Designing a nanobody against TsaE

The target is tRNA threonylcarbamoyladenosine biosynthesis protein TsaE from a Legionellales bacterium: MTNTTYYVPDSDAMEALGASLVNACQTGSKVIFLYGNLGAGKTTLVRGFLRALGFKGSVKSPTFTVVESYEVNHQLIHHFDLYRLNDPEELEQLGIRDYLDEGNICFFEWPEKTQNNLPSPHLSCYIEILKNGRNVRIVNRPLA

The starting nanobody, numbered sequentially like the target, is: EVQLVESGGGLVQAGGSLRLSCVASGITISNRFLAWYRQPPGNERDWVATIIGSVIRYADSVKGRFTVSRDNAKNTLYLQMNSLEPEDTATYYCWDGQAAIWGQGTLVTVSS

This is the structural model for those sequences.
């Protein structure tokens, strides 16, 4: 388990931090939790990750769709926004286990909404808004 | 005490090259979150490039012309700037994202 804190002065630095997570996610299924208030930079971090894999399109939080999925270089990435989730059983109705298939990478924004119904994360990113940027604390928990 | 000291700035004609250095003390730069930024005269600070671990990213305006590298033995981050344009004129800063500190900057002036 590692725990590193970064100071991120702008969205370009947040995207660069997101890009750096690609190396941590090169094998197996990965579950990444993103904590932070509205506007903290959770989706910006996901955008950086996707752009590092070569994705060129628009990346927005899936607030209404709950999940947006991307296939880039034969890698499936699923980006969830659980902010509007009211009932943890809704994840089972969405078929969450299919999204966690081997090789898939799943980002969860607002995982605290239903953390008991989610698998344990490989990475947790805690984003705190500061006057002149953000603190991002990244906790890496390799699976046994 | 963590310090970052930039050097290598100066006056250069358009099309020229410069190599900037950022010497770190009080920390070891290997695997750190480091970046180059620049502040054009009268403008806001712009992101130029970031290196974290082995991952390097560049702003679109400098991609293909600028190269970041680090020399762990000299505890130094470099910015090689080729094909310089007048729009590259700025004070260049290095930044350590883990200590949250900036260097004092080095001025680059590109004349036509």
């Amino acid at each position: 388990m590692t725990n590193t804190t970064y100071y991120v002065p702008d969205s370009d630095a947040m995207e660069a931090l997101g890009a750096s997570l690609v190396n941590a996610c090169q094998t197996g299924s990965k579950v990444i939790f993103l904590y932070g208030n509205l506007g903290a930079g959770k989706t910006t971090l996901v955008r950086g990750f996707l752009r590092a894999l070569g994705f060129k399109g628009s990346v927005k939080s899936p607030t209404f769709t709950v999940v947006e999925s991307y296939e880039v270089n034969h890698q499936l990435i699923h980006h969830f926004d659980l902010y509007r989730l009211n009932d943890p059983e809704e994840l089972e109705q969405l078929g969450i286990r299919d999204y966690l298939d081997e090789g898939n990478i799943c980002f969860f924004e607002w995982p605290e909404k239903t953390q008991n119904n989610l698998p344990s994360p490989h990475l947790s990113c805690y984003i705190e808004i500061l006057k002149n940027g953000r603190n991002v604390r990244i906790v890496n928990r390799p699976l046994a | 005490e963590v310090q970052l000291v930039e050097s290598g700035g100066g006056l250069v004609q358009a099309g020229g090259s410069l190599r900037l250095s950022c010497v770190a003390s009080g920390i070891t730069i290997s695997n750190r979150f480091l970046a180059w930024y620049r502040q054009p005269p009268g403008n806001e600070r712009d992101w130029v490039a970031t290196i974290i671990g082995s991952v390097i990213r560049y702003a679109d305006s400098v991609k293909g012309r600028f190269t970041v590298s680090r020399d762990n033995a000299k505890n130094t981050l470099y910015l090689q700037m080729n094909s310089l344009e007048p729009e590259d004129t700025a004070t260049y800063y290095c930044w350590d994202g883990q200590a949250a500190i900036w260097g004092q900057g080095t001025l680059v002036t590109v004349s036509s």

All structures and binding effects here are computed, not measured.

The first mutant carries W95M in the binder's CDR3, where W95 lies against target Y7 and P9. Does this change damage binding?

Result: It doesn't; predicted binding improves, and W95M is carried forward. M95 keeps P9 but leaves Y7. Binder Q98 gains target T4, while binder I52 trades target Y6 for L17. A slimmer, flexible side chain may let the surfaces settle together better.

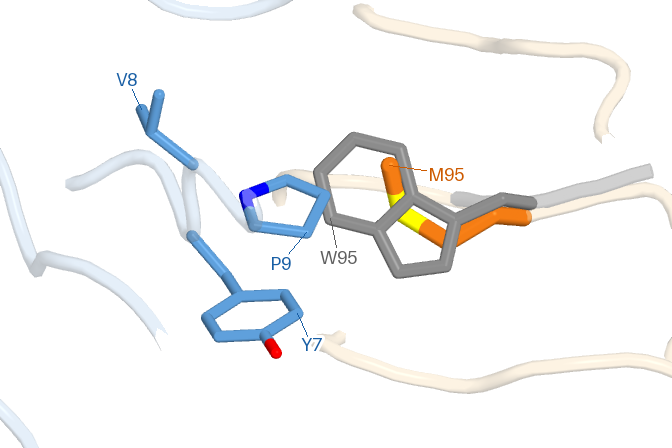
W95M beside target Y7, V8 and P9, with the old side chain gray, the new one orange and target residues blue. These views use one predicted model apiece and draw its polar contacts as dashes; the description keeps to bonds found in a majority of the models.

In CDR2, binder V55 touches A19 on the target's helix. Does V55T improve binding, or is it a liability?

Result: Neither; it is predicted to be about neutral, so V55 stays. T55 touches target A19 and S20 and hydrogen bonds to N23. Threonine is shaped much like valine, and the new bond may only repay the cost of taking its hydroxyl out of water.

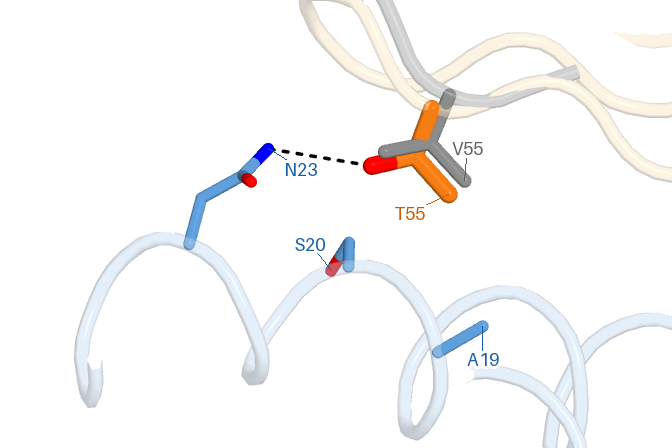
V55T beside target A19, S20 and N23.

Binder R57, also in CDR2, rests against target E15 and A16 and forms a salt bridge with E15. Does R57H render the binder less effective?

Result: Yes, far less effective in the prediction, and R57 stays. The mutant has no reliable placement on the target. Histidine's stiff ring may fit poorly against the helix, but this mutant alone cannot separate shape from charge.

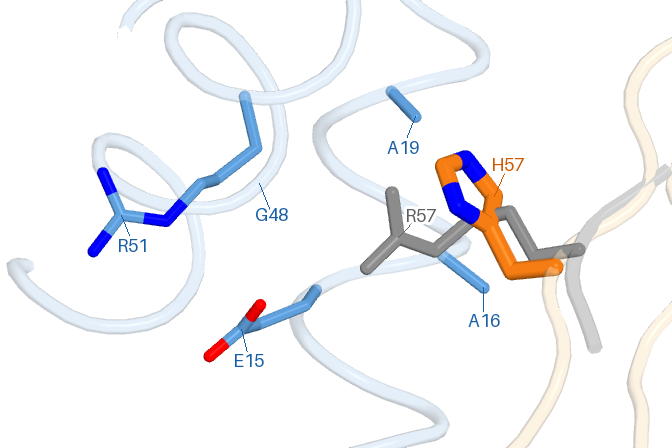
R57H near target E15, A16 and A19.

In CDR1, binder F33 meets target Y6 and A13. Does F33R damage binding?

Result: It does; predicted binding suffers badly, and the change is dropped. No dependable complex emerges. The likely difficulty is placing a charge against a largely nonpolar patch.

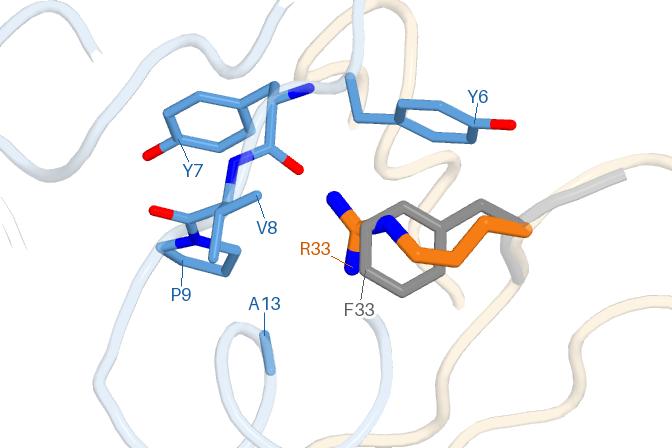
F33R laid onto the earlier design's pose, near target Y6 and A13.

Does V55H, which puts a ring where the binder's valine touches target A19, improve binding, or is it a liability?

Result: It is a large predicted liability and is discarded. The mutant's position on the target is uncertain. Since threonine is tolerated here, bulk seems a likelier problem than polarity.

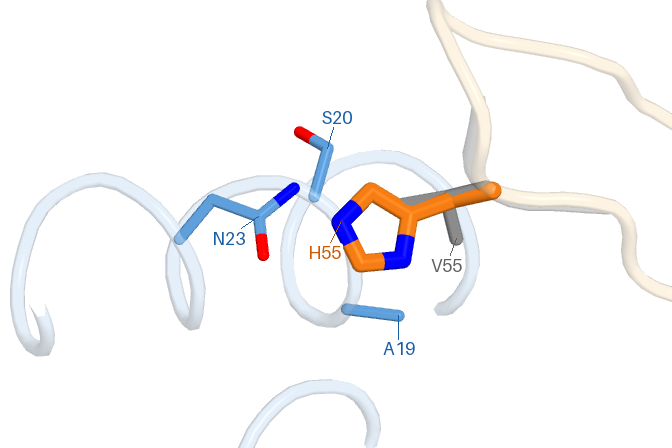
V55H laid onto the earlier design's pose, near target A19, S20 and N23.

F33V shortens the binder side chain that meets target Y6 and A13. Does it make the binder less effective?

Result: Yes, modelled binding is much worse, so F33 remains. Again there is no trustworthy arrangement to inspect. Valine is nonpolar, but it may be too short to fill the space beside Y6.

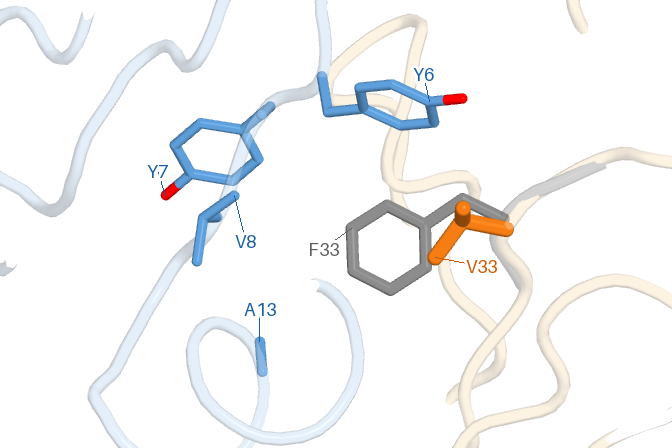
F33V laid onto the earlier design's pose, near target Y6 and A13.

F33W instead enlarges the binder's ring against target Y6 and A13. Does this damage binding?

Result: It does; predicted binding falls sharply, and the change is set aside. W33 keeps both partners and reaches target L17, while binder R57 gains target A19 and binder I52 loses A16. These contacts don't explain the fall, though the broad, rigid ring may crowd the site.

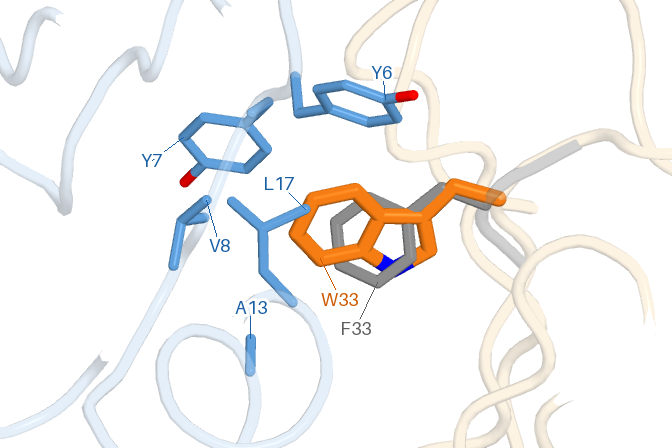
F33W beside target Y6, A13 and L17.

Binder T50, in CDR2, sits against target A16. Does T50R help binding or hinder it?

Result: It is predicted to hinder it greatly, so T50 stays. The mutant cannot be placed with confidence. A long, charged arginine probably lacks room where threonine lies close to the helix.

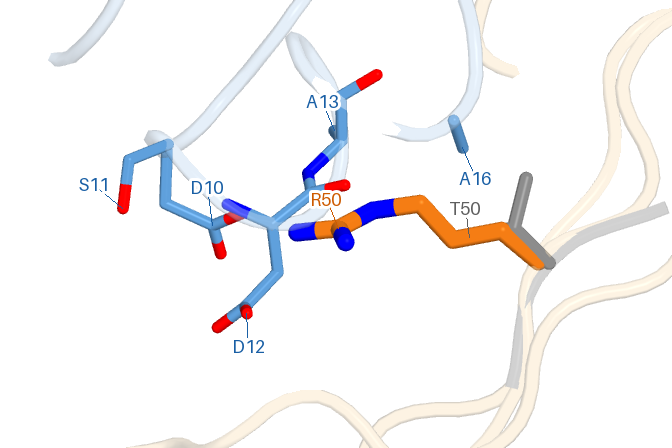
T50R laid onto the earlier design's pose, near target D12, A13 and A16.

R57V replaces the binder arginine that touches target A16 and pairs with E15. Does it render the binder less effective?

Result: No, it is predicted to be more effective, and R57V joins W95M in the best design so far. V57 touches only target A16, which binder I52 no longer reaches. The salt bridge thus appears dispensable, making shape the likelier problem with histidine. A compact, nonpolar side chain may suit the alanine surface better.

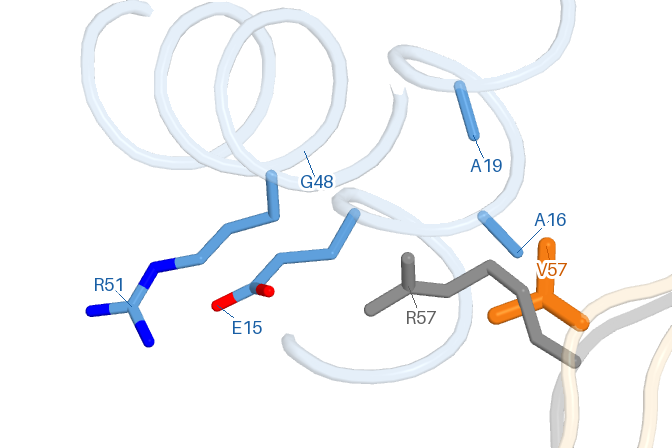
R57V near target E15, A16 and A19.

In CDR3, binder A100 touches Y7 on the target's strand. Does A100N damage binding?

Result: It does; computed binding suffers, and A100 stays. N100 still touches Y7 but gains no hydrogen bond to the target. Its larger, polar side chain may bring a cost with nothing in return.

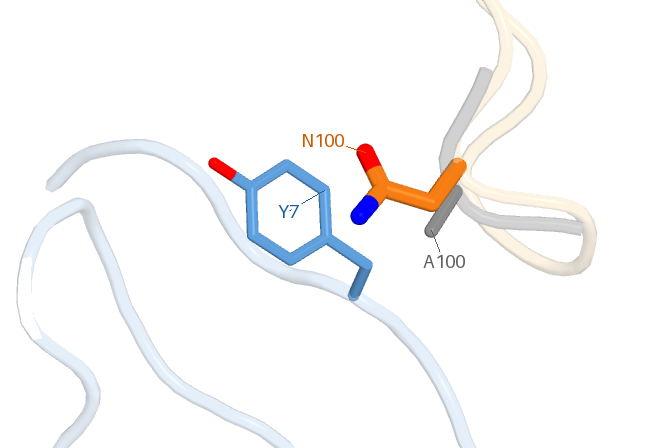
A100N beside target Y7.

Binder G97, in CDR3, forms a backbone-to-backbone hydrogen bond with target Y7. Is G97A an improvement or a liability?

Result: Neither; predicted binding is about the same, and G97 stays. A97 preserves the bond and touches target Y6, while binder F33 regains target A13, a contact absent from the best design so far. The backbone bond probably matters more than these additions.

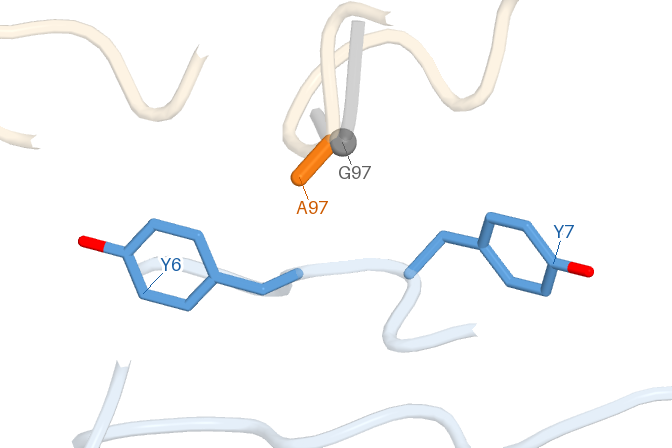
G97A beside target Y6 and Y7.

In the best design so far, binder F33 touches just Y6 of the target. Does F33M make the binder less effective?

Result: No, more effective by prediction, and F33M is kept alongside W95M and R57V. M33 also touches just Y6, so the contacts don't explain the gain. Methionine may offer the reach that valine lacks, without arginine's charge or tryptophan's rigid bulk, although those were tried before R57V.

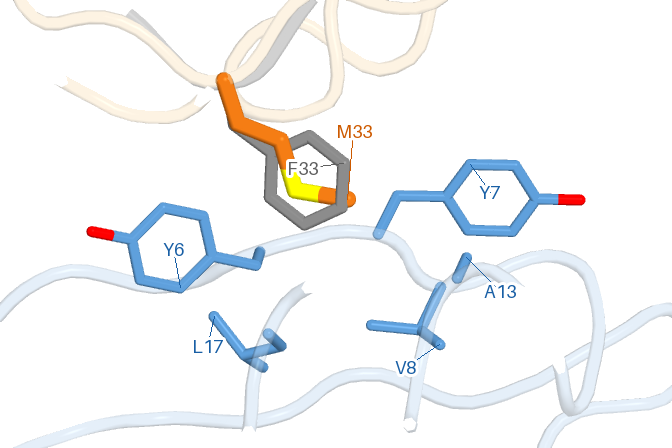
F33M near target Y6, A13 and L17.

G97S adds a hydroxyl to the binder residue whose backbone bonds to target Y7. Does this damage binding?

Result: It doesn't; predicted binding is roughly stable, and G97 is retained. S97 keeps the backbone bond and also hydrogen bonds through its side chain to Y7's backbone. Binder M33 gains target A13 and L17, and binder I52 trades L17 for Y6. The added bond may merely replace one to water.

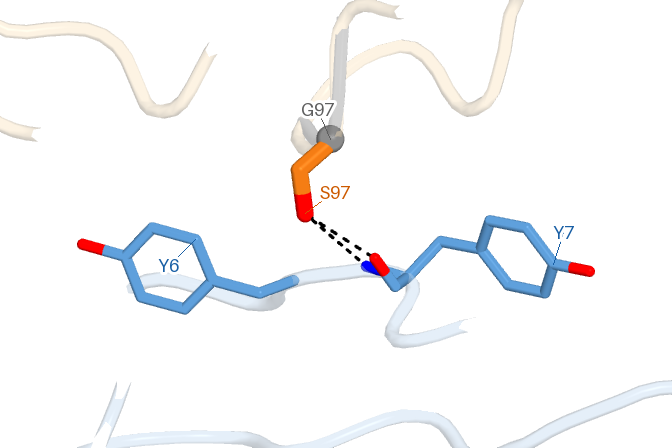
G97S beside target Y6 and Y7.

A100W puts a large ring where the binder's alanine touches target Y7. Does it improve binding, or is it a liability?

Result: It is a severe liability in the prediction and is dropped. W100 touches target Y7, L130 and N135, but binder Q98 loses target T4. The extra bulk may disturb how CDR3 lies along the strand. Together with A100N, this suggests a preference for a small side chain.

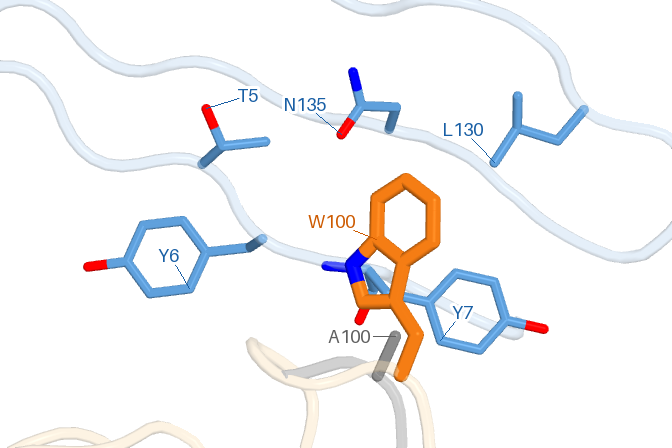
A100W beside target Y7, L130 and N135.

Does G97H, at the binder's backbone link to target Y7, render it less effective?

Result: No; it is predicted to be about equally effective, and G97 stays. H97 keeps that link, hydrogen bonds to Y7's backbone through its side chain, and touches target Y6 and P9. Binder M33 gains target L17, M95 gains Y7, and I52 trades L17 for Y6. As with alanine and serine, the preserved backbone bond seems to be what counts.

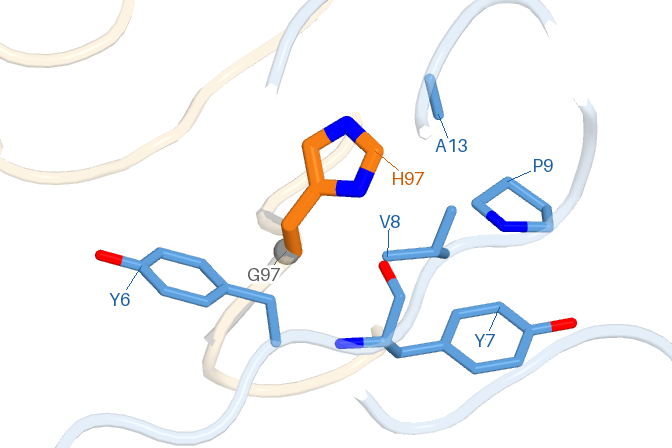
G97H beside target Y6, Y7 and P9.

The best design overall combines W95M, R57V and F33M. It is predicted to bind far better than the starting nanobody, and its interface is modelled with confidence.

Its sequence is: EVQLVESGGGLVQAGGSLRLSCVASGITISNRMLAWYRQPPGNERDWVATIIGSVIVYADSVKGRFTVSRDNAKNTLYLQMNSLEPEDTATYYCMDGQAAIWGQGTLVTVSS

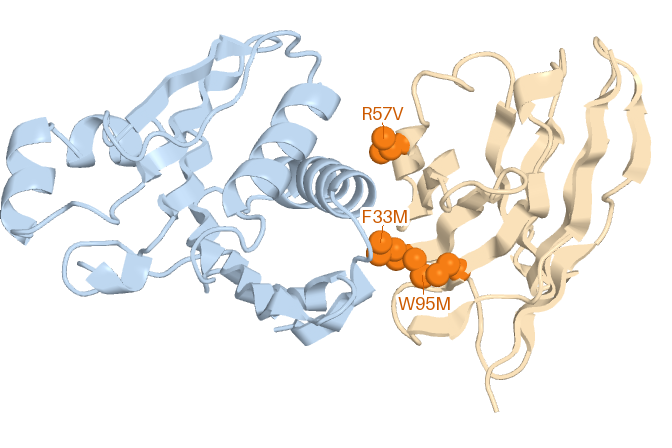
The whole final complex, with the target pale blue, the binder pale orange and the side chains that differ from the start as orange spheres.

The predictions favor a binder that covers the target's N-terminal strand, the loop at P9 and D10, and the following helix. Along the strand, binder G97 bonds to the backbone of Y7, Q98 touches T4 and Y6, and A100 touches Y7. Position 97 also accepts alanine, serine or histidine, while position 100 does best kept small. Flexible, nonpolar methionines are preferred at binder 33, against target Y6, and at binder 95, against target P9.

On the helix, the predictions favor compact side chains: binder T50 and V57 against target A16, and valine or threonine at binder 55 against A19 and S20. Other binder residues contribute contacts but were never varied. Y37 and W102 touch target P9, Y37 hydrogen bonds to D10, W47 meets D12, I52 meets L17 and S20, and S54 hydrogen bonds to N23.

The computed outcomes argue against arginine, valine or tryptophan at binder 33, arginine at 50, histidine at 55 or 57, and asparagine or tryptophan at 100. They appear to reward side chains that fit the available space more than extra contacts, added hydrogen bonds or a salt bridge to target E15.